A nanobody against a Bacteroidota acylphosphatase

We start with a 125-residue nanobody, modelled against a helix and a neighbouring strand of an acylphosphatase from Bacteroidota. Every structure here is computed, and every effect on binding is a prediction rather than a measurement.

The target: MEHINITISGRVQGVWFRKYTQTQAIKLGIKGFVKNLPDGSVYAEAEAEQPILDRFIAWCYVGSPLSSVKEVKWEQGDVQHFSAFEIR

The starting nanobody: QVQLQESGGGLVQAGGSLRLSCAASGRTRSILNLGWFRQAPGKEREFVAAIPRLIPDTKYVDSVKGRFTISRDNSKNTVYLEMNSLKPEDTAVYYCGASLSYRVEPSRPSYYDYWGQGTQVTVSS

Modelled complex:
């Protein structure tokens, strides 16, 4: 069980990014949340085993159909034991 | 926290081939992109090729397309640059760089967080 904090930059707000992220996370069995940041980026926290988190990170390179992802970065964080994957 | 070691450089005749290796150690799971750069004397470090860790989206500078191939072996944390049809203009010190970010445009040296010490490639005419 690992925890990542991930930031996605580009044209990623106003393109249903958070909804697509939640759908992808539920398909993968990932718990956490996703939200828009004031600087125009999307921020998520995700908890699963690392191979599952790698698939989630790879999905973030593509993002939602109307998005244009320019950069993805992540850091390891402490496990919080999320019970669902929420949009915040 | 990441160390990179290049190898495989040397002297080769024009038209020849070399294979460079870059072995990564340390916190290699945090690496999202690996790249090769080169620097000739008196010139700035220039982009050659890059490969993301998690997807097969390789990029090349135009001058090496069709001659150079970047590849990776995730089980060894190693990235390779196969160089064919070498020209005297390819003479440089080749550096491996690692980025903690994935970027659609991976060609700027400032995007890379860690560098190896370099390996010399010399192509004689």

Residues are numbered sequentially along each chain, not by an antibody scheme. The nanobody's CDR3 lies along the target strand, where Y102 and V104 form backbone-to-backbone hydrogen bonds with target V72 and K70. Y102 also leans on target Y61, while S101 and R103 engage target E71 through a hydrogen bond and a salt bridge. CDR2 covers the helix: R53 pairs with target D54, L54 rests against target D54, I57 and Y61, and I55 meets Y61 too. From CDR1, L32 reaches target W74.

Every substitution is in the nanobody, and each mutant is compared with the parent sequence, meaning the best design up to that point.

1. We begin with S30V in CDR1, where the serine only grazes target W74. The substitution is predicted to be tolerated, with affinity about unchanged. Valine sits more fully against the tryptophan, as a nonpolar side chain might, but this contact brings no evident benefit. The parent sequence keeps S30.

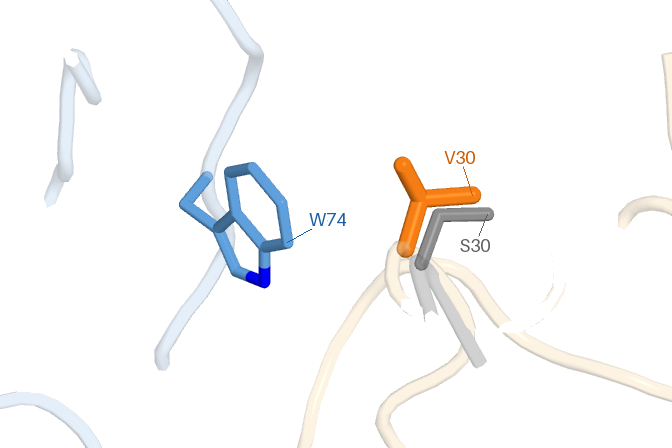
S30V beside target W74, with the old side chain in gray, the new one in orange and the target's residues in blue. The close-ups each come from a single predicted structure, whose polar contacts are dashed; the text counts only contacts that most of the models share.

2. In CDR2, I55L swaps the isoleucine lying against target Y61 for its isomer. Predicted affinity holds about level. Leucine retains Y61 and also reaches target A58, and elsewhere the nanobody's R29 gains a hydrogen bond to target Q50. The two similar side chains seem interchangeable here, and I55 stays.

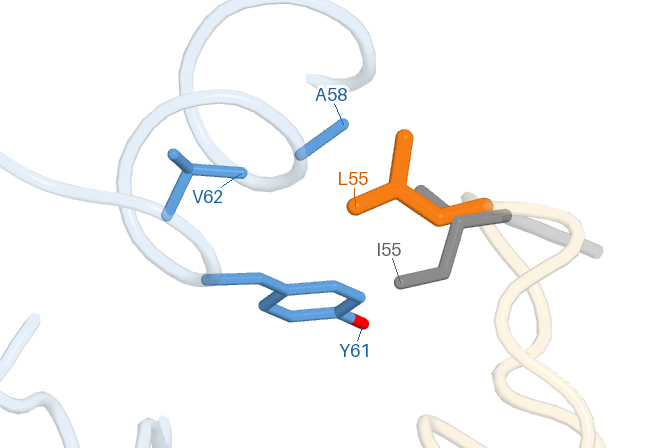
I55L with target A58, Y61 and V62.

3. R53K replaces the CDR2 arginine that forms a salt bridge with target D54. There is no appreciable predicted gain or loss. The shorter lysine keeps the charge but finds no lasting partner on the target, while the hydrogen bond from R29 to target Q50 appears again. Either the salt bridge contributes little or the new bond offsets its loss. We keep R53.

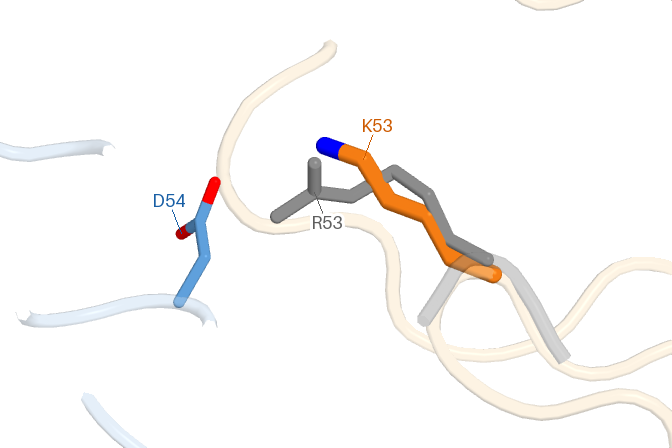
R53K with target D54.

4. Next is Y111D, at a CDR3 tyrosine that has no consistent contact with the target. Predicted affinity increases. The aspartate makes no such contact either, so the interface does not explain the result. An indirect effect on loop shape or overall charge is possible. This mutant becomes the parent sequence.

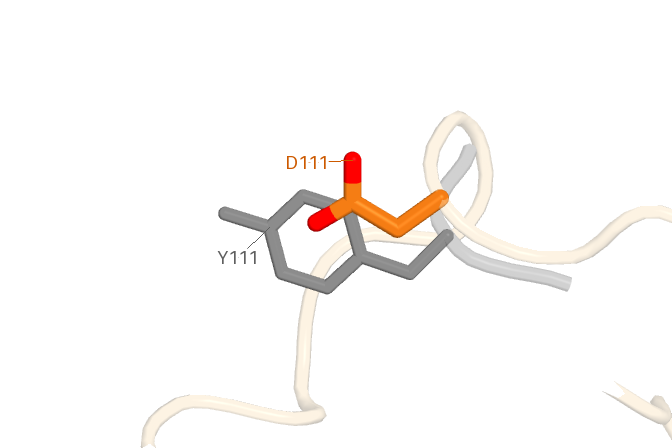
Y111D, with no target residue near enough to be drawn.

5. L54V shortens the CDR2 leucine, which in the current parent sequence lies across target D54, I57, A58 and Y61. The result is a large predicted loss. Valine keeps the other partners but no longer reaches I57, and the neighbouring nanobody residue I55 picks up target A58. A shorter side chain, branched close to the backbone, probably fits this helix face less well. L54 is retained.

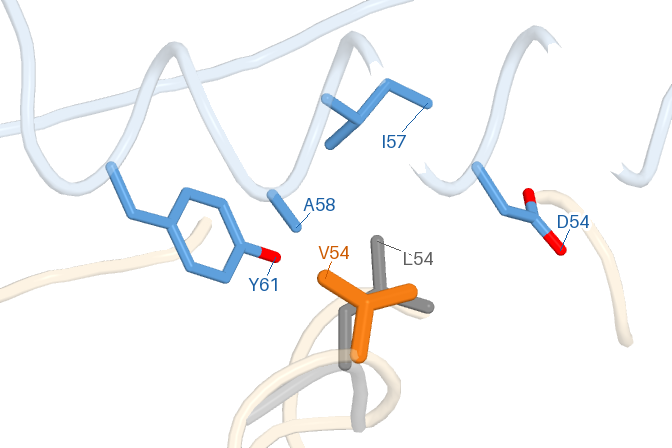
L54V with target D54, I57, A58 and Y61.

6. L54M puts a flexible, unbranched side chain in place of the same leucine, against the same stretch of helix. Predicted affinity decreases sharply. Methionine touches target D54, I57 and A58 but lets go of Y61. Since it is both hydrophobic and long enough to reach I57, the likely issue is shape, and leucine stays.

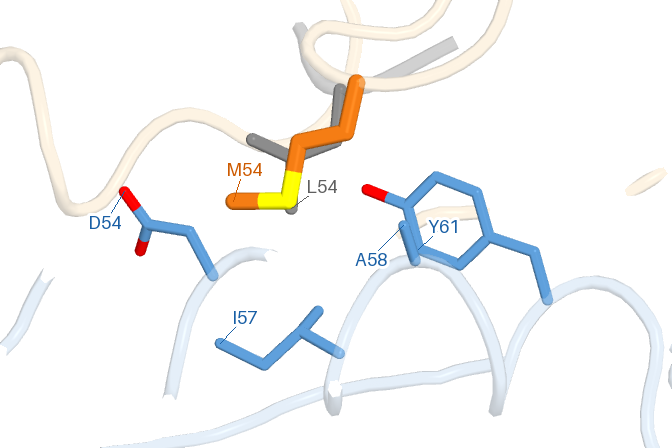
L54M with target D54, I57, A58 and Y61.

7. I55G removes the CDR2 side chain that rests on target Y61. This is predicted to be advantageous. Glycine merely brushes target A58, and the salt bridge between nanobody R53 and target D54 disappears, so added contact cannot be the reason. Glycine allows backbone angles that isoleucine and leucine disfavor, which may let the loop settle more comfortably. G55 joins D111 in the parent sequence.

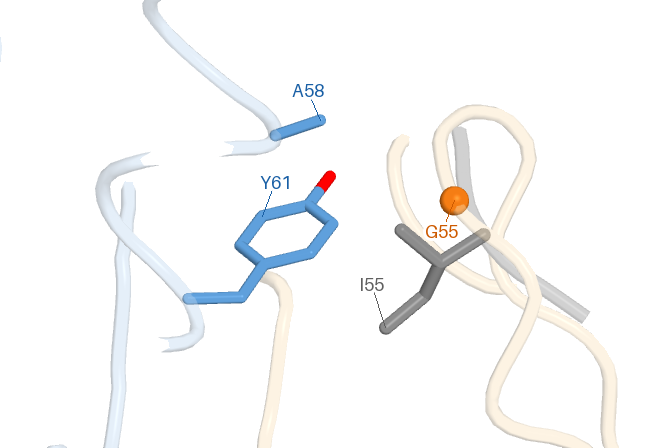
I55G with target A58 and Y61.

8. We return to CDR1 for R29V. In the parent sequence, this arginine lies against target Q50 and hydrogen-bonds to it. The substitution is predicted to be severely damaging, and the mutant cannot be placed reliably on the target. Valine has neither the reach nor the hydrogen-bond donors of arginine, so it plausibly removes an anchor on the helix. R29 remains.

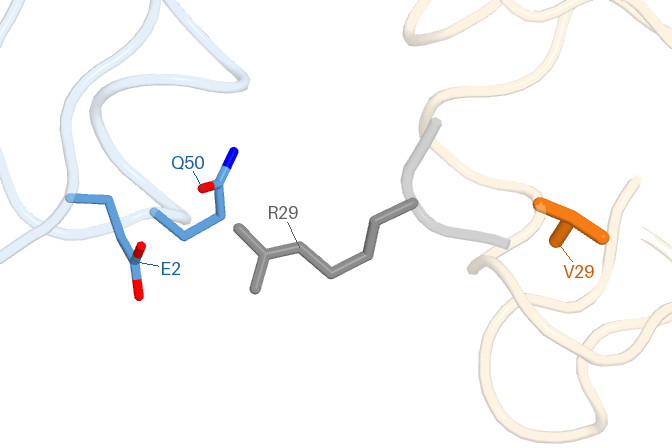
R29V, overlaid on the pose of the parent sequence, with target E2 and Q50.

9. Y102W enlarges the CDR3 aromatic that touches target Y61 and V72 and bonds to the V72 backbone. We see a predicted gain. Tryptophan preserves all of this and extends to target V69 and E71, although nanobody L54 gives up its contact with Y61. The broader ring probably fills the space between helix and strand more completely. W102 is carried forward in the parent sequence.

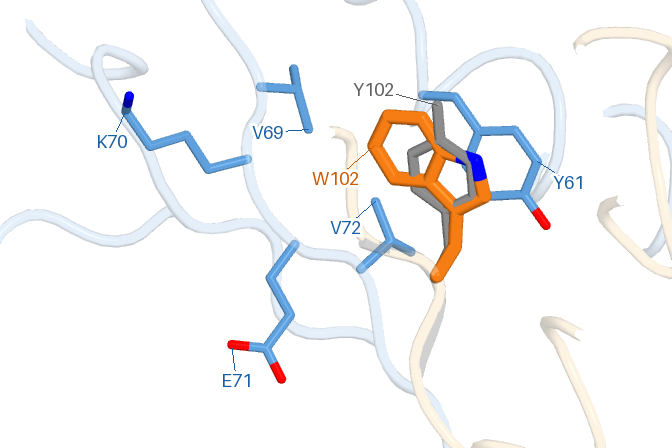
Y102W with target Y61, V69, K70, E71 and V72.

10. W102I puts an aliphatic side chain where the tryptophan spans target Y61, V69, E71 and V72. Predicted affinity falls steeply, and no dependable binding arrangement emerges. Isoleucine is hydrophobic, but it lacks the broad, flat surface that tyrosine and tryptophan share, and it probably cannot bridge helix and strand. The parent sequence is unchanged.

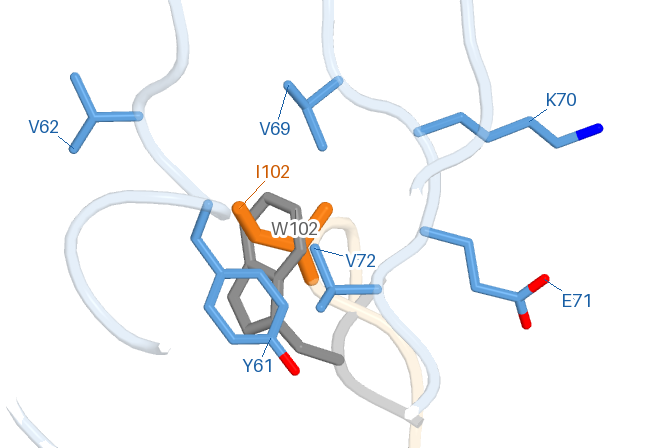
W102I with target Y61, V62, V69, K70, E71 and V72.

11. L54F brings an aromatic ring to the CDR2 leucine's position, which now contacts target D54 and I57. Predicted affinity decreases. Phenylalanine meets the same partners, and nanobody L32 gains a contact with target V72, so the contacts alone do not account for the loss. The rigid ring may sit less neatly on the helix than leucine, which we keep.

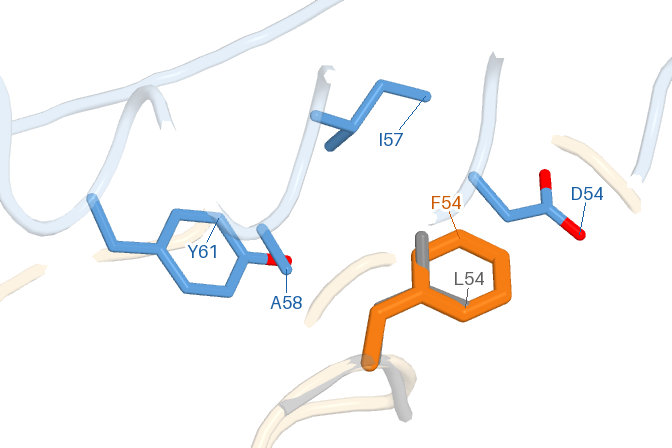
L54F with target D54, I57, A58 and Y61.

12. P52R changes a CDR2 proline that makes only glancing contact with target Y61. A heavy loss is predicted, and the mutant's position on the target becomes uncertain. So light a contact is unlikely to be the whole explanation. Proline restrains the backbone and may hold the loop in shape, or there may be no room for a longer side chain. P52 stays.

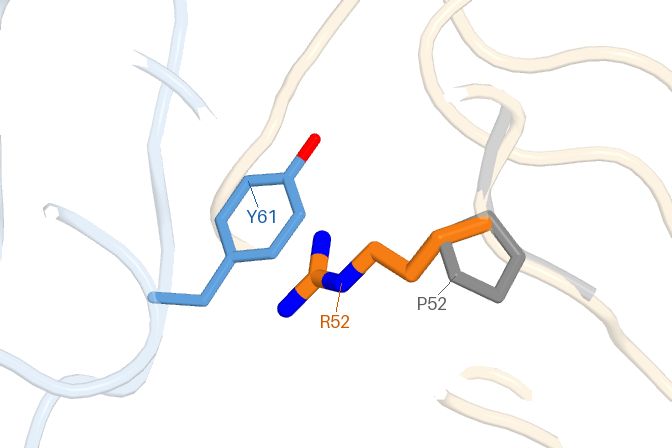
P52R, overlaid on the pose of the parent sequence, with target Y61.

13. W102G takes away the CDR3 ring that lies against target Y61, V69, E71 and V72. This is predicted to be highly damaging, leaving no trustworthy model of the complex. Glycine could in principle still bond to the V72 backbone, so the result suggests that this pairing needs the support of a large aromatic side chain. The parent sequence keeps W102.

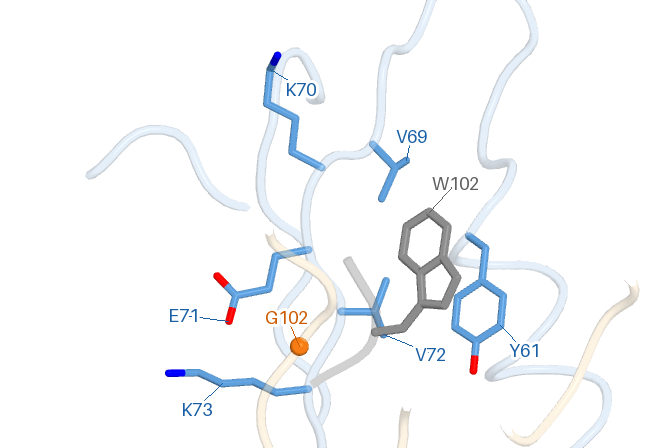
W102G, overlaid on the pose of the parent sequence, with target Y61, V69, K70, E71, V72 and K73.

14. L100I moves the branch point of a CDR3 leucine that just skims target K73. Predicted affinity drops a long way. Isoleucine has no persistent contact with the target, but losing a marginal touch hardly explains such a drop. Branching next to the backbone may disturb residues 101 to 104, which run along the target strand. We retain L100.

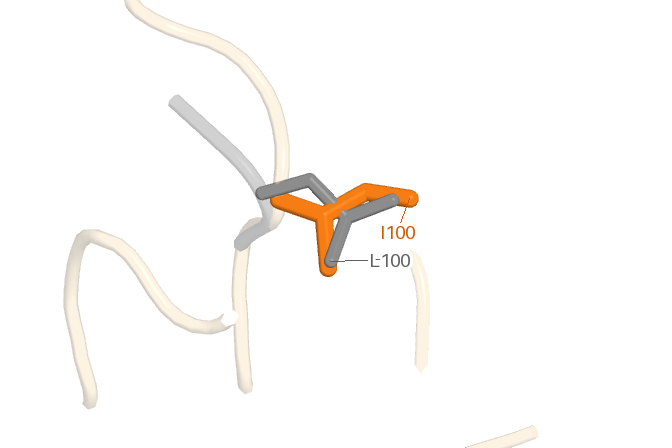
L100I, with the parent sequence overlaid on the mutant's pose and no target residue near enough to be drawn.

15. P52L places a hydrophobic side chain at the CDR2 proline, at the fringe of target Y61. The predicted loss is large, and the modelled placement is unreliable. A charged replacement and a nonpolar one have now fared alike, which points to proline's compact size or backbone restraint rather than to polarity. Proline is kept.

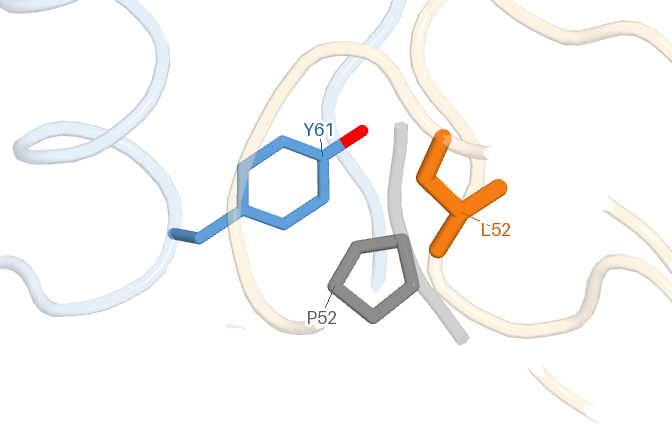
P52L with target Y61.

16. L54Y sets a ring bearing a hydroxyl where the CDR2 leucine meets target D54 and I57. It is predicted to be very damaging, and the mutant finds no convincing orientation on the target. Tyrosine presumably shares phenylalanine's awkward fit, with the added burden of a polar group to accommodate. The parent sequence retains L54.

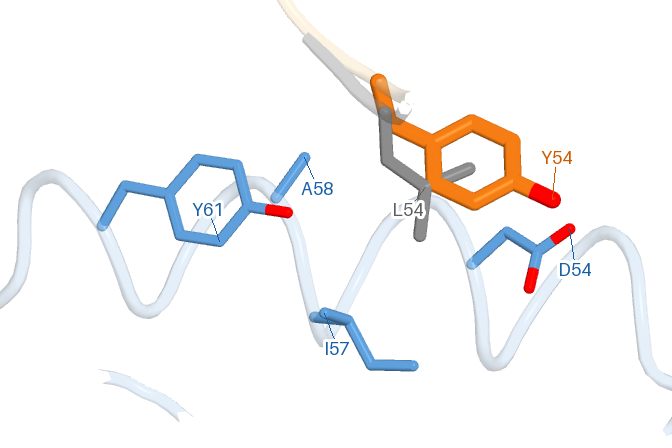
L54Y, overlaid on the pose of the parent sequence, with target D54, I57, A58 and Y61.

17. L54V comes up again, now with G55 and W102 present and the leucine touching target D54 and I57. Predicted affinity decreases, though less steeply than in mutant 5. Valine contacts D54, I57 and Y61, and its backbone hydrogen-bonds to Y61. Nanobody R29 adds a salt bridge to target E2 and a hydrogen bond to Q76, and L32 reaches target K73. These extra contacts do not explain a loss, and because I57 is retained, missing it cannot be valine's only drawback. Leucine's overall shape still seems the better fit, and it stays.

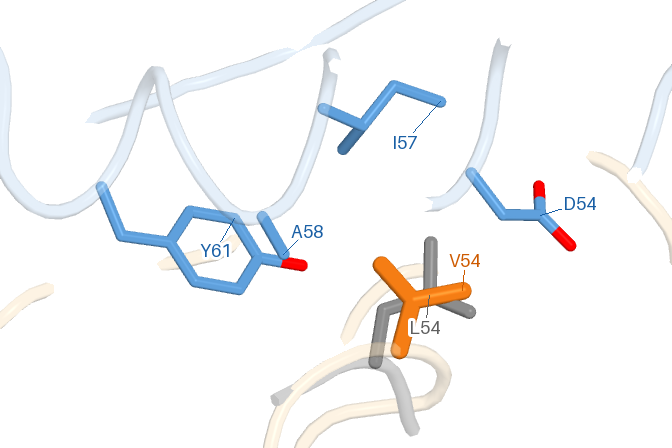
L54V in the background containing G55 and W102, with target D54, I57, A58 and Y61.

18. R103Q neutralizes the CDR3 arginine that lies along target E71 and forms a salt bridge with it. The substitution brings a large predicted loss, with no well-defined complex. Glutamine can hydrogen-bond but is shorter and uncharged, so the likely cause is the missing ion pair with the glutamate. R103 remains in the parent sequence.

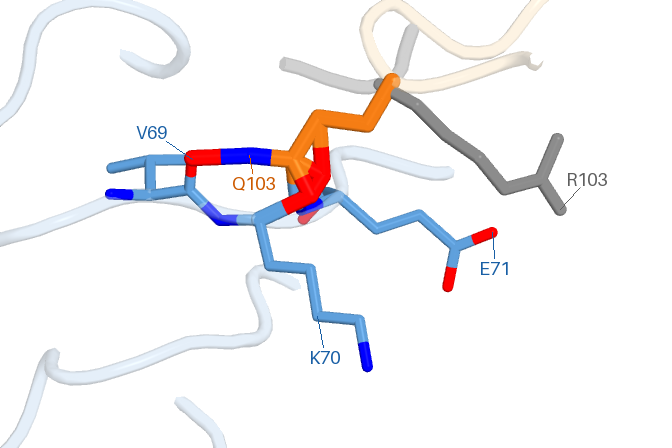
R103Q with target V69, K70 and E71.

The best design overall is mutant 9, which carries I55G+Y102W+Y111D. It shows a large predicted gain over the starting nanobody, and its interface is modelled with confidence.

Its sequence: QVQLQESGGGLVQAGGSLRLSCAASGRTRSILNLGWFRQAPGKEREFVAAIPRLGPDTKYVDSVKGRFTISRDNSKNTVYLEMNSLKPEDTAVYYCGASLSWRVEPSRPSDYDYWGQGTQVTVSS

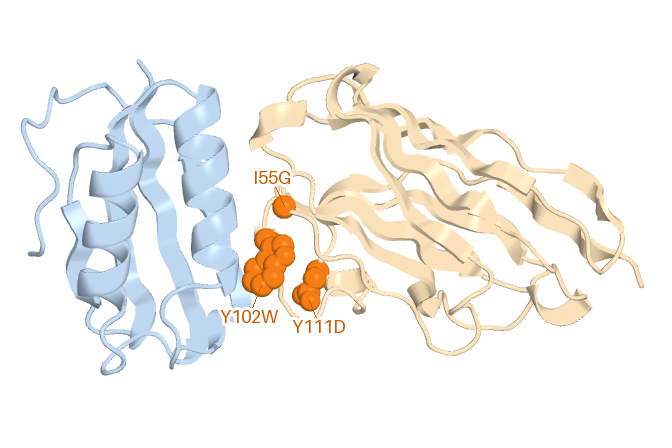
The final complex, with the target in pale blue, the nanobody in pale orange and the side chains that differ from the start as orange spheres.

So what does this target want from a binder? Along its strand, the predictions favor a CDR3 that pairs with the backbone of target K70 and V72 and places a large aromatic at position 102, preferably tryptophan, between target Y61 and the strand. They also favor arginine at 103, facing target E71. S101, V104 and L32 keep their contacts in the final design, although their side chains are never varied.

On the target helix, the predictions favor arginine at nanobody position 29 to reach Q50, and leucine at 54 against D54 and I57, ahead of valine, methionine, phenylalanine or tyrosine. The salt bridge from R53 appears dispensable. Positions with little or no contact matter too: the models prefer proline at 52, glycine at 55, leucine at 100 and aspartate at 111, possibly through their effects on loop shape.

The predictions argue against giving up the ring at 102, the charge at 103 or the long polar side chain at 29, and against replacing P52, L54 or L100 on the assumption that another hydrophobic residue will do. On this surface, extra contacts alone are a poor guide to predicted affinity.